# Designing a minibinder against a Myroides oxidoreductase

The target was a TIGR01777 family oxidoreductase from Myroides, possibly a single domain of it.

Target sequence: MRVLVTGATGLVGSELLKQLQAKGDEVVFLTTAQNKLNAQPNCQGFYWNPQTRQIDPACLAGVEVIIHLAGSSIDGSWSKEGKKMIINSRVEASQTLYQLLSEHPHQVKQIICASAVGIYDTLDDIQTEKEYTPATNFLGKVVQQWEGENRRFENLGIPVAILRIGLVLSRAGGALPHIEQMAKYYLASPLGRGTQYYSWIHLQDLARIFLFVMENQLQGAFNAVAPNPETNKQFTKQVSQAVGRKMLLPAVPAWVLRLVLGEKAMLVTEGQYISCAKLLKLDFTFHFSTLSQALENLYE

Its site combined helices, strands and exposed loops. The starting binder had 70 residues, forming two helices and a C-terminal tail.

Starting binder: DRRRRRRIIRRLIPILLEIYMEIVKRRLDSDDDDDDDDDDDFEILYILQWLILLLYYNYDGDGPFFFFVF

All structures and binding changes here were computed, and none was confirmed by experiment. Each design modified the baseline, meaning the best binder up to that point.

## 1. Positions 46 and 70

With Y46→Q + F70→Q, the complex was predicted to be more stable than the starting one. On helix 2, Q46 still lay against target P250 but lost tyrosine's hydrogen bond to the A251 backbone. In the tail, Q70 gave up packing on target I74, A116 and W146 and only grazed V168. Binder L45 gained contact with target L249, though the contacts hardly explained the improvement. This became the baseline.

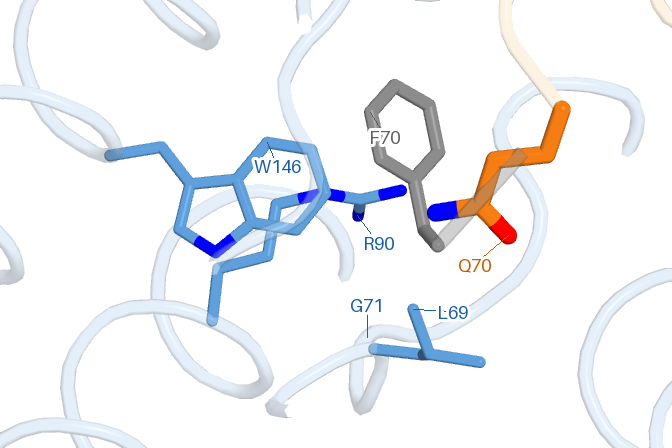
F70→Q near target L69, G71, R90 and W146, with the old binder overlaid on the new pose (old side chain gray, new orange, target residues blue). Throughout, dashed lines are the polar contacts of just the one model drawn; the text goes by what most predictions agree on, which may be fewer bonds.

## 2. Positions 42 and 67

The F42→A + F67→L variant was a predicted equivalent of the baseline. Alanine on helix 2 scarcely reached target L249, while L67 kept target D75 and traded G174 for A175. Binder Q46 swapped packing on target P250 for a hydrogen bond to the A251 backbone. Neither ring seemed essential, but the baseline stayed.

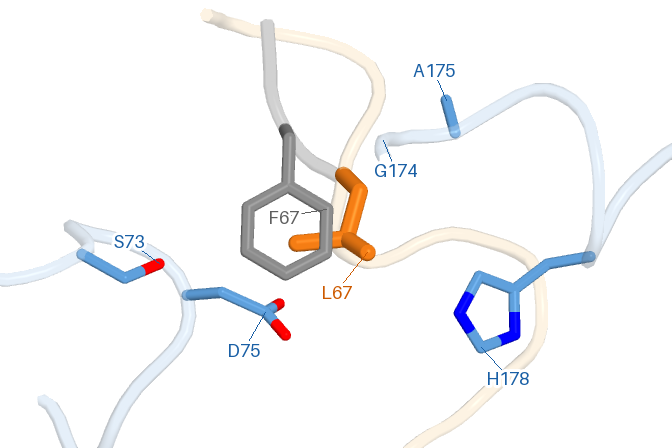
F67→L beside target D75, G174 and A175.

## 3. Positions 45 and 62

L45→Y + D62→E strongly disfavored predicted binding. Binder L45 had packed against target L249, and D62 in the tail against target S77. Both replacements were larger and may have fitted badly, but without a reliable pose the cause stayed unknown. They were dropped.

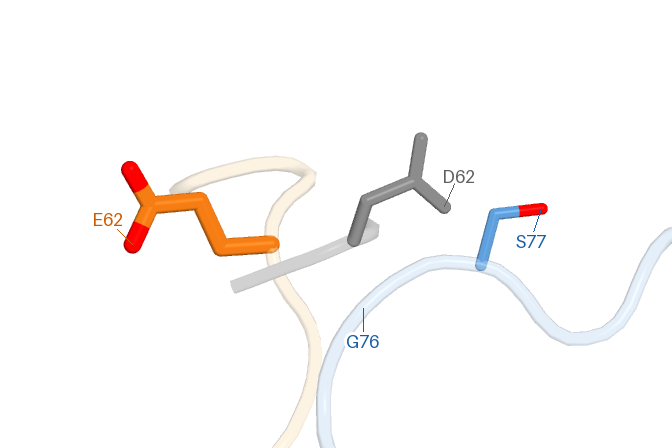
D62→E near target G76 and S77.

## 4. Positions 20, 54, 64 and 65

When Y20→L + L54→F + P64→E + F65→L was introduced, the modelled complex was far weaker, with no dependable placement of the binder. On helix 1, Y20 had hydrogen-bonded to the target Y186 backbone and packed against Y186, L187 and L249. Binder L54 had met target V260, while P64 and F65 had only brushed the target around H178. Leucine cannot make tyrosine's side-chain hydrogen bond, which was one plausible cause. The baseline stood.

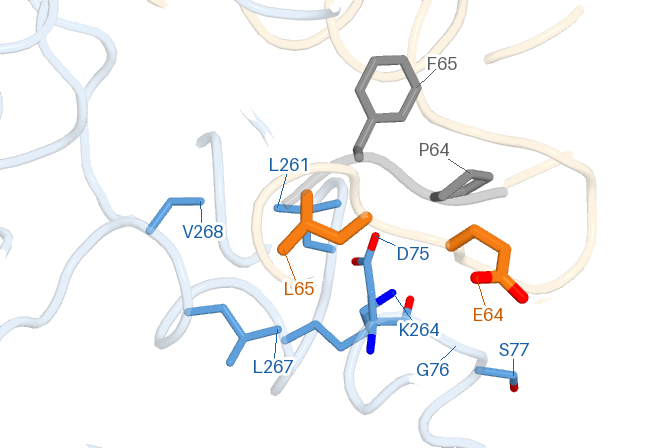
P64→E + F65→L near target D75, S77, L261 and K264.

## 5. Positions 56, 57 and 67

With Y56→M + Y57→V + F67→L, binding was expected to be better. On helix 2, M56 kept the contact with target M182, and V57 those with V260 and L261. L67 retained target D75 but lost G174. Smaller nonpolar side chains apparently suited the greasy patch opposite helix 2, although no replacement could be credited alone. All three were carried forward.

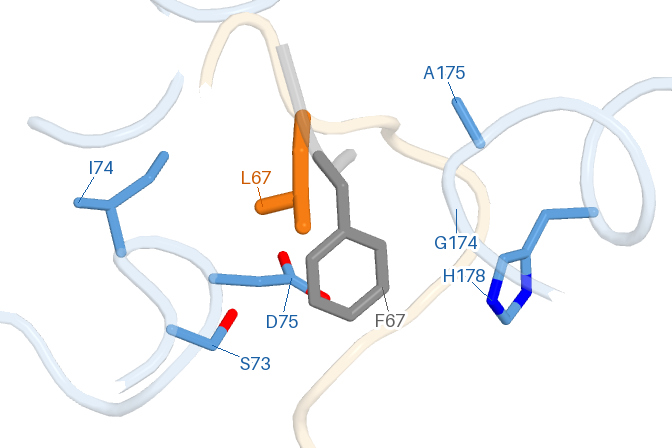
F67→L beside target D75, G174 and H178.

## 6. Positions 46 and 69

In the Q46→Y + V69→W variant, predicted recognition of the target was poorer. Tyrosine restored the hydrogen bond to the target A251 backbone, and tryptophan packed on target I74, which valine had only skimmed. However, the binder's L45 and P64 lost their contacts with target L249 and M182. The added bulk may have disturbed neighboring packing, and the pair was discarded.

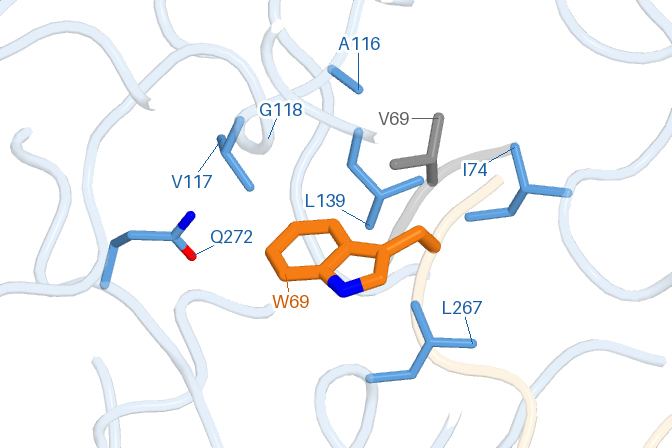
V69→W among target I74, A116 and L139.

## 7. Positions 50 and 66

Carrying W50→I + F66→H, the modelled complex appeared less stable. Tryptophan on helix 2 had covered target P253, W255 and V256, whereas isoleucine reached only V256. F66 had lightly touched target L167, A175 and L267, but histidine found no lasting partner. The binder shifted, with P64 leaving target M182. Reduced nonpolar coverage may have mattered in this setting, and neither replacement was kept.

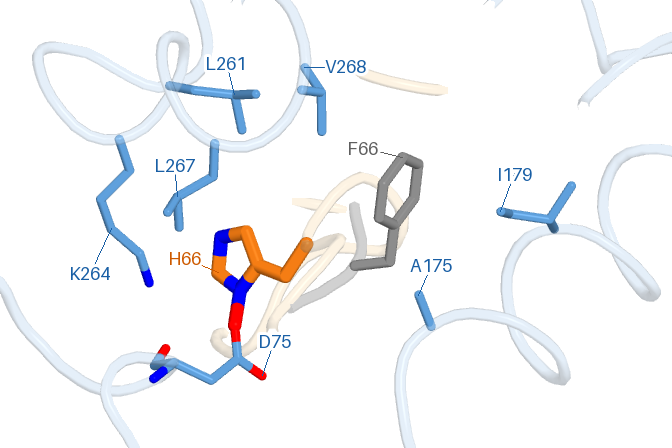
F66→H near target D75, A175 and L267.

## 8. Positions 20, 52 and 53

Y20→R + I52→T + L53→R gave a severely impaired binder in the prediction, with no trustworthy pose. Binder I52 had rested on target L187, L53 on M182 and V252, and Y20 on the Y186 loop. Bringing charged or polar groups onto this largely hydrophobic surface probably cost too much. The baseline was retained.

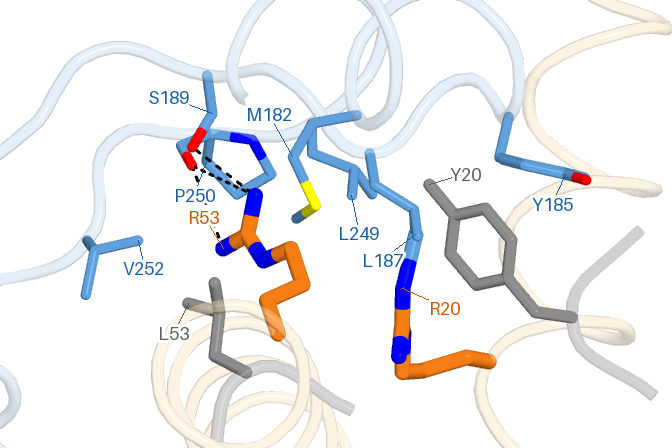
Y20→R + L53→R around target M182, Y185, L187 and V252.

## 9. Positions 42 and 62

F42→I + D62→N favored predicted binding. I42 held target L249 but released P250. Binder D62 had sat near target D75, negative against negative, whereas neutral N62 hydrogen-bonded to the D75 backbone and to K264. Binder F65 also gained target L257. Relief of repulsion was an attractive explanation, though it was not tested separately. This became the baseline.

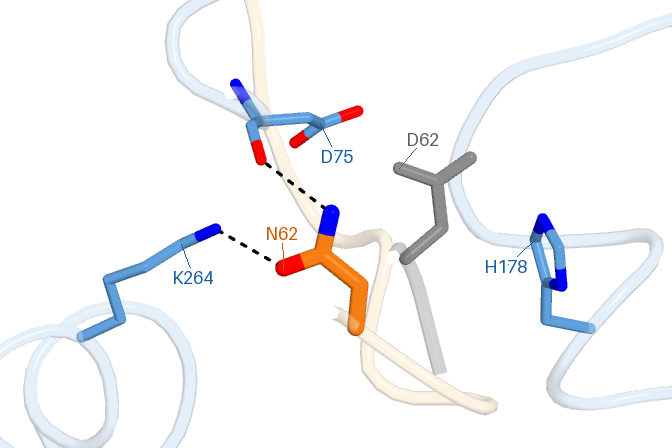
D62→N beside target D75, H178 and K264.

## 10. Positions 20 and 68

When Y20→H + F68→A was introduced, the computed complex was about as tight as before. Histidine hydrogen-bonded to the backbones of target Y185 and Y186 and kept L187, but lost packing on Y186 and L249. In the tail, F68 had leaned on target D75, while A68 bonded to it through its backbone and touched I74. Polar gains may have balanced lost packing, and the baseline did not change.

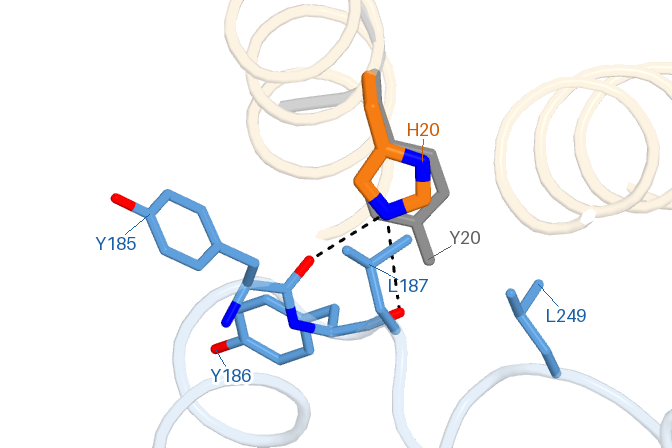
Y20→H with target Y185, Y186, L187 and L249.

## 11. Positions 20, 28 and 53

With Y20→I + L28→E + L53→K, binding was expected to be much poorer, and no credible pose emerged. Isoleucine could not reproduce Y20's hydrogen bond. The other replacements put charges where leucines had met target Y186 and M182. Any of these could have been responsible, and all were rejected.

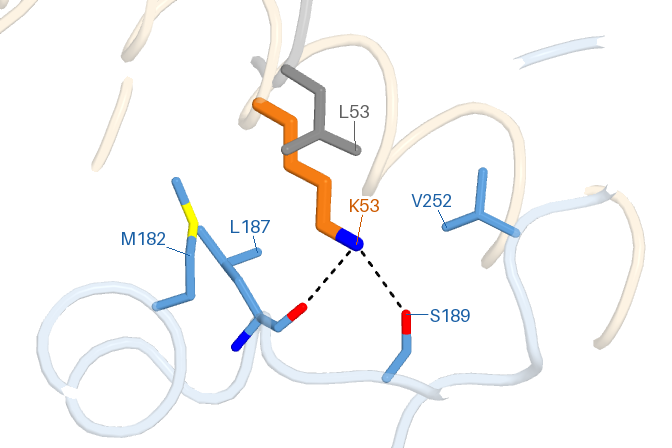
L53→K near target M182, L187, S189 and V252.

## 12. Positions 20, 27, 53 and 66

In the Y20→H + R27→V + L53→Y + F66→H variant, predicted recognition improved. H20 again bonded to the target Y185 and Y186 backbones, while position 27 had no stable contact before or after. Y53 kept leucine's packing on target M182 and added a hydrogen bond to the L187 backbone. H66 lost target G174, still touched D75 and H178, and hydrogen-bonded to D75 and, backbone to backbone, to A175.

Histidine 66 had found no partner in design 7, so its role seemed to depend on how the tail lay. The new hydrogen bonds plausibly helped, and all four replacements entered the baseline.

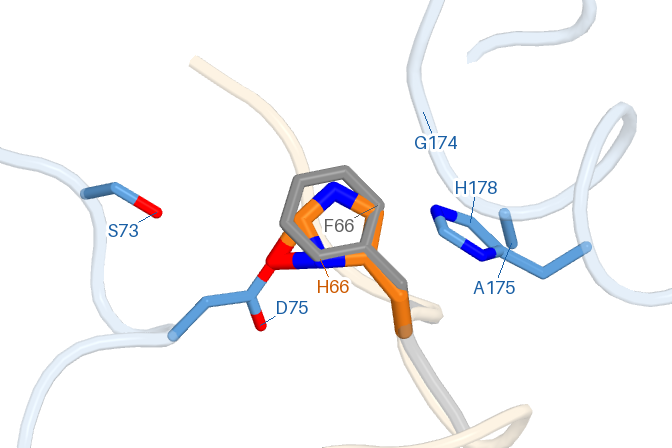
F66→H beside target D75, A175 and H178.

## 13. Positions 35 and 38

Carrying D35→A + D38→V, the modelled complex appeared as stable as the baseline. These positions, in the connecting loop and early in helix 2, made no persistent target contact in either version. That probably explained why removing their charges mattered so little. The baseline stayed.

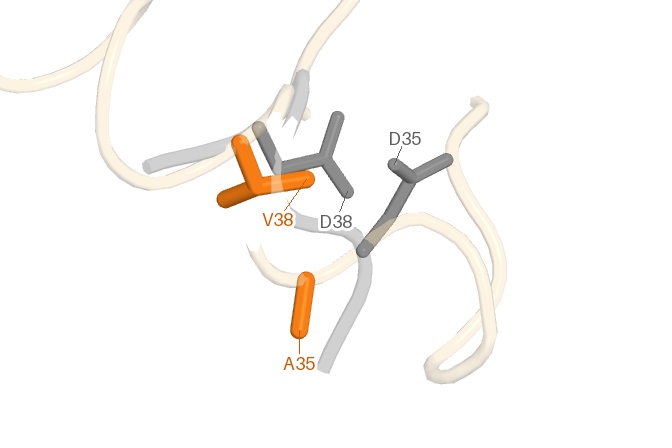
D35→A + D38→V, with no target residue close enough to draw.

## 14. Positions 14, 50 and 69

P14→E + W50→I + V69→S produced a predicted equivalent and was not adopted. Position 14 on helix 1 stayed out of the interface. I50 kept target V256 but lost P253, and S69 gave up valine's packing on target L11 and G174. New contacts from binder I42 and Q46 to target P250 may have compensated. W50→I, also part of design 7, was therefore not always costly.

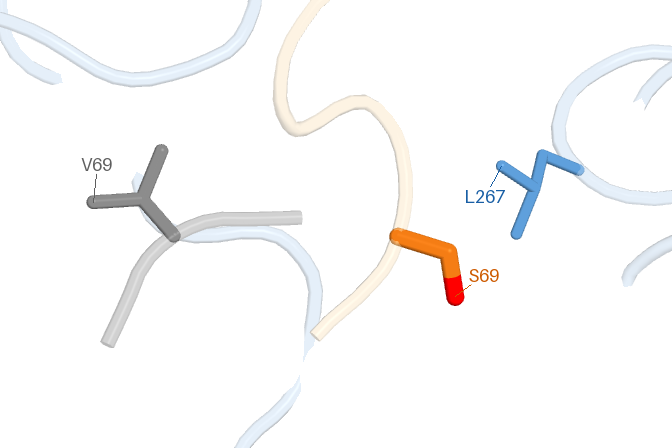
V69→S near target L267, with the old binder overlaid on the new pose.

## 15. Positions 54 and 69

L54→Y + V69→S had a neutral influence on predicted binding. Tyrosine met target V260 just as leucine had, while serine left target L11 and G174 and only grazed S73 and D75. Both positions seemed fairly tolerant, and the baseline was kept.

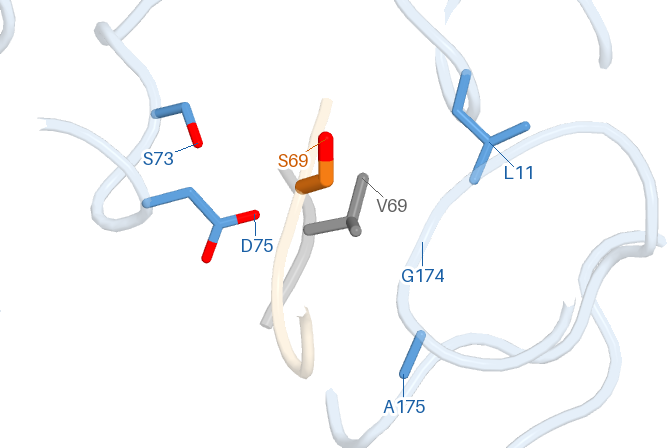
V69→S near target L11, S73, D75 and G174.

## What the predictions favored

Design 12 was the best overall, with a confidently modelled interface and far better predicted binding than the start.

Final binder: DRRRRRRIIRRLIPILLEIHMEIVKRVLDSDDDDDDDDDDDIEILQILQWLIYLLMVNYDGNGPFHLFVQ

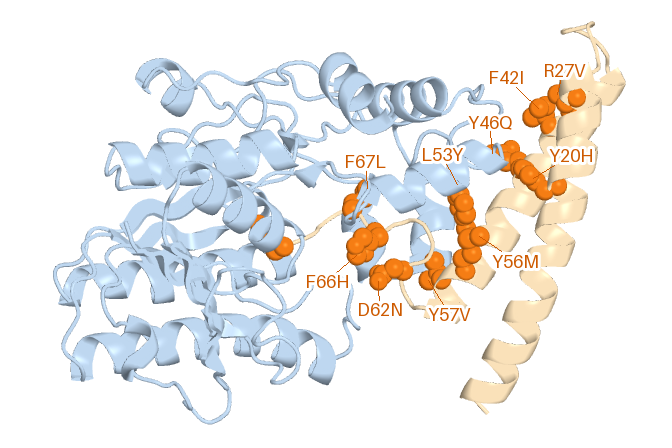
The final complex, with the target pale blue, the binder pale orange and side chains differing from the start as orange spheres.

The predictions favored hydrophobic coverage of target Y185, Y186, L187, L248 and L249, supplied by binder L17, M21, V24, L28, I42, L45 and I52. Hydrogen bonds to that loop's backbone came from a polar ring at binder 20 (histidine or tyrosine), Q49 and Y53. Along helix 2, nonpolar side chains at 50, 54, 56 and 57 suited target V256, V260, M182 and L261, and did not need to be aromatic.

In the tail, the favored design placed neutral hydrogen-bonding residues at 62 and 66, near target D75, and hydrophobic ones at 65, 67 and 68, against target L261, V268 and L267.

The features to avoid were charges at binder 28 or 53, an acid at 62, loss of the polar ring at 20, and extra bulk at 45 or 69. Each appeared only alongside other replacements, so these remained inferences from the predictions.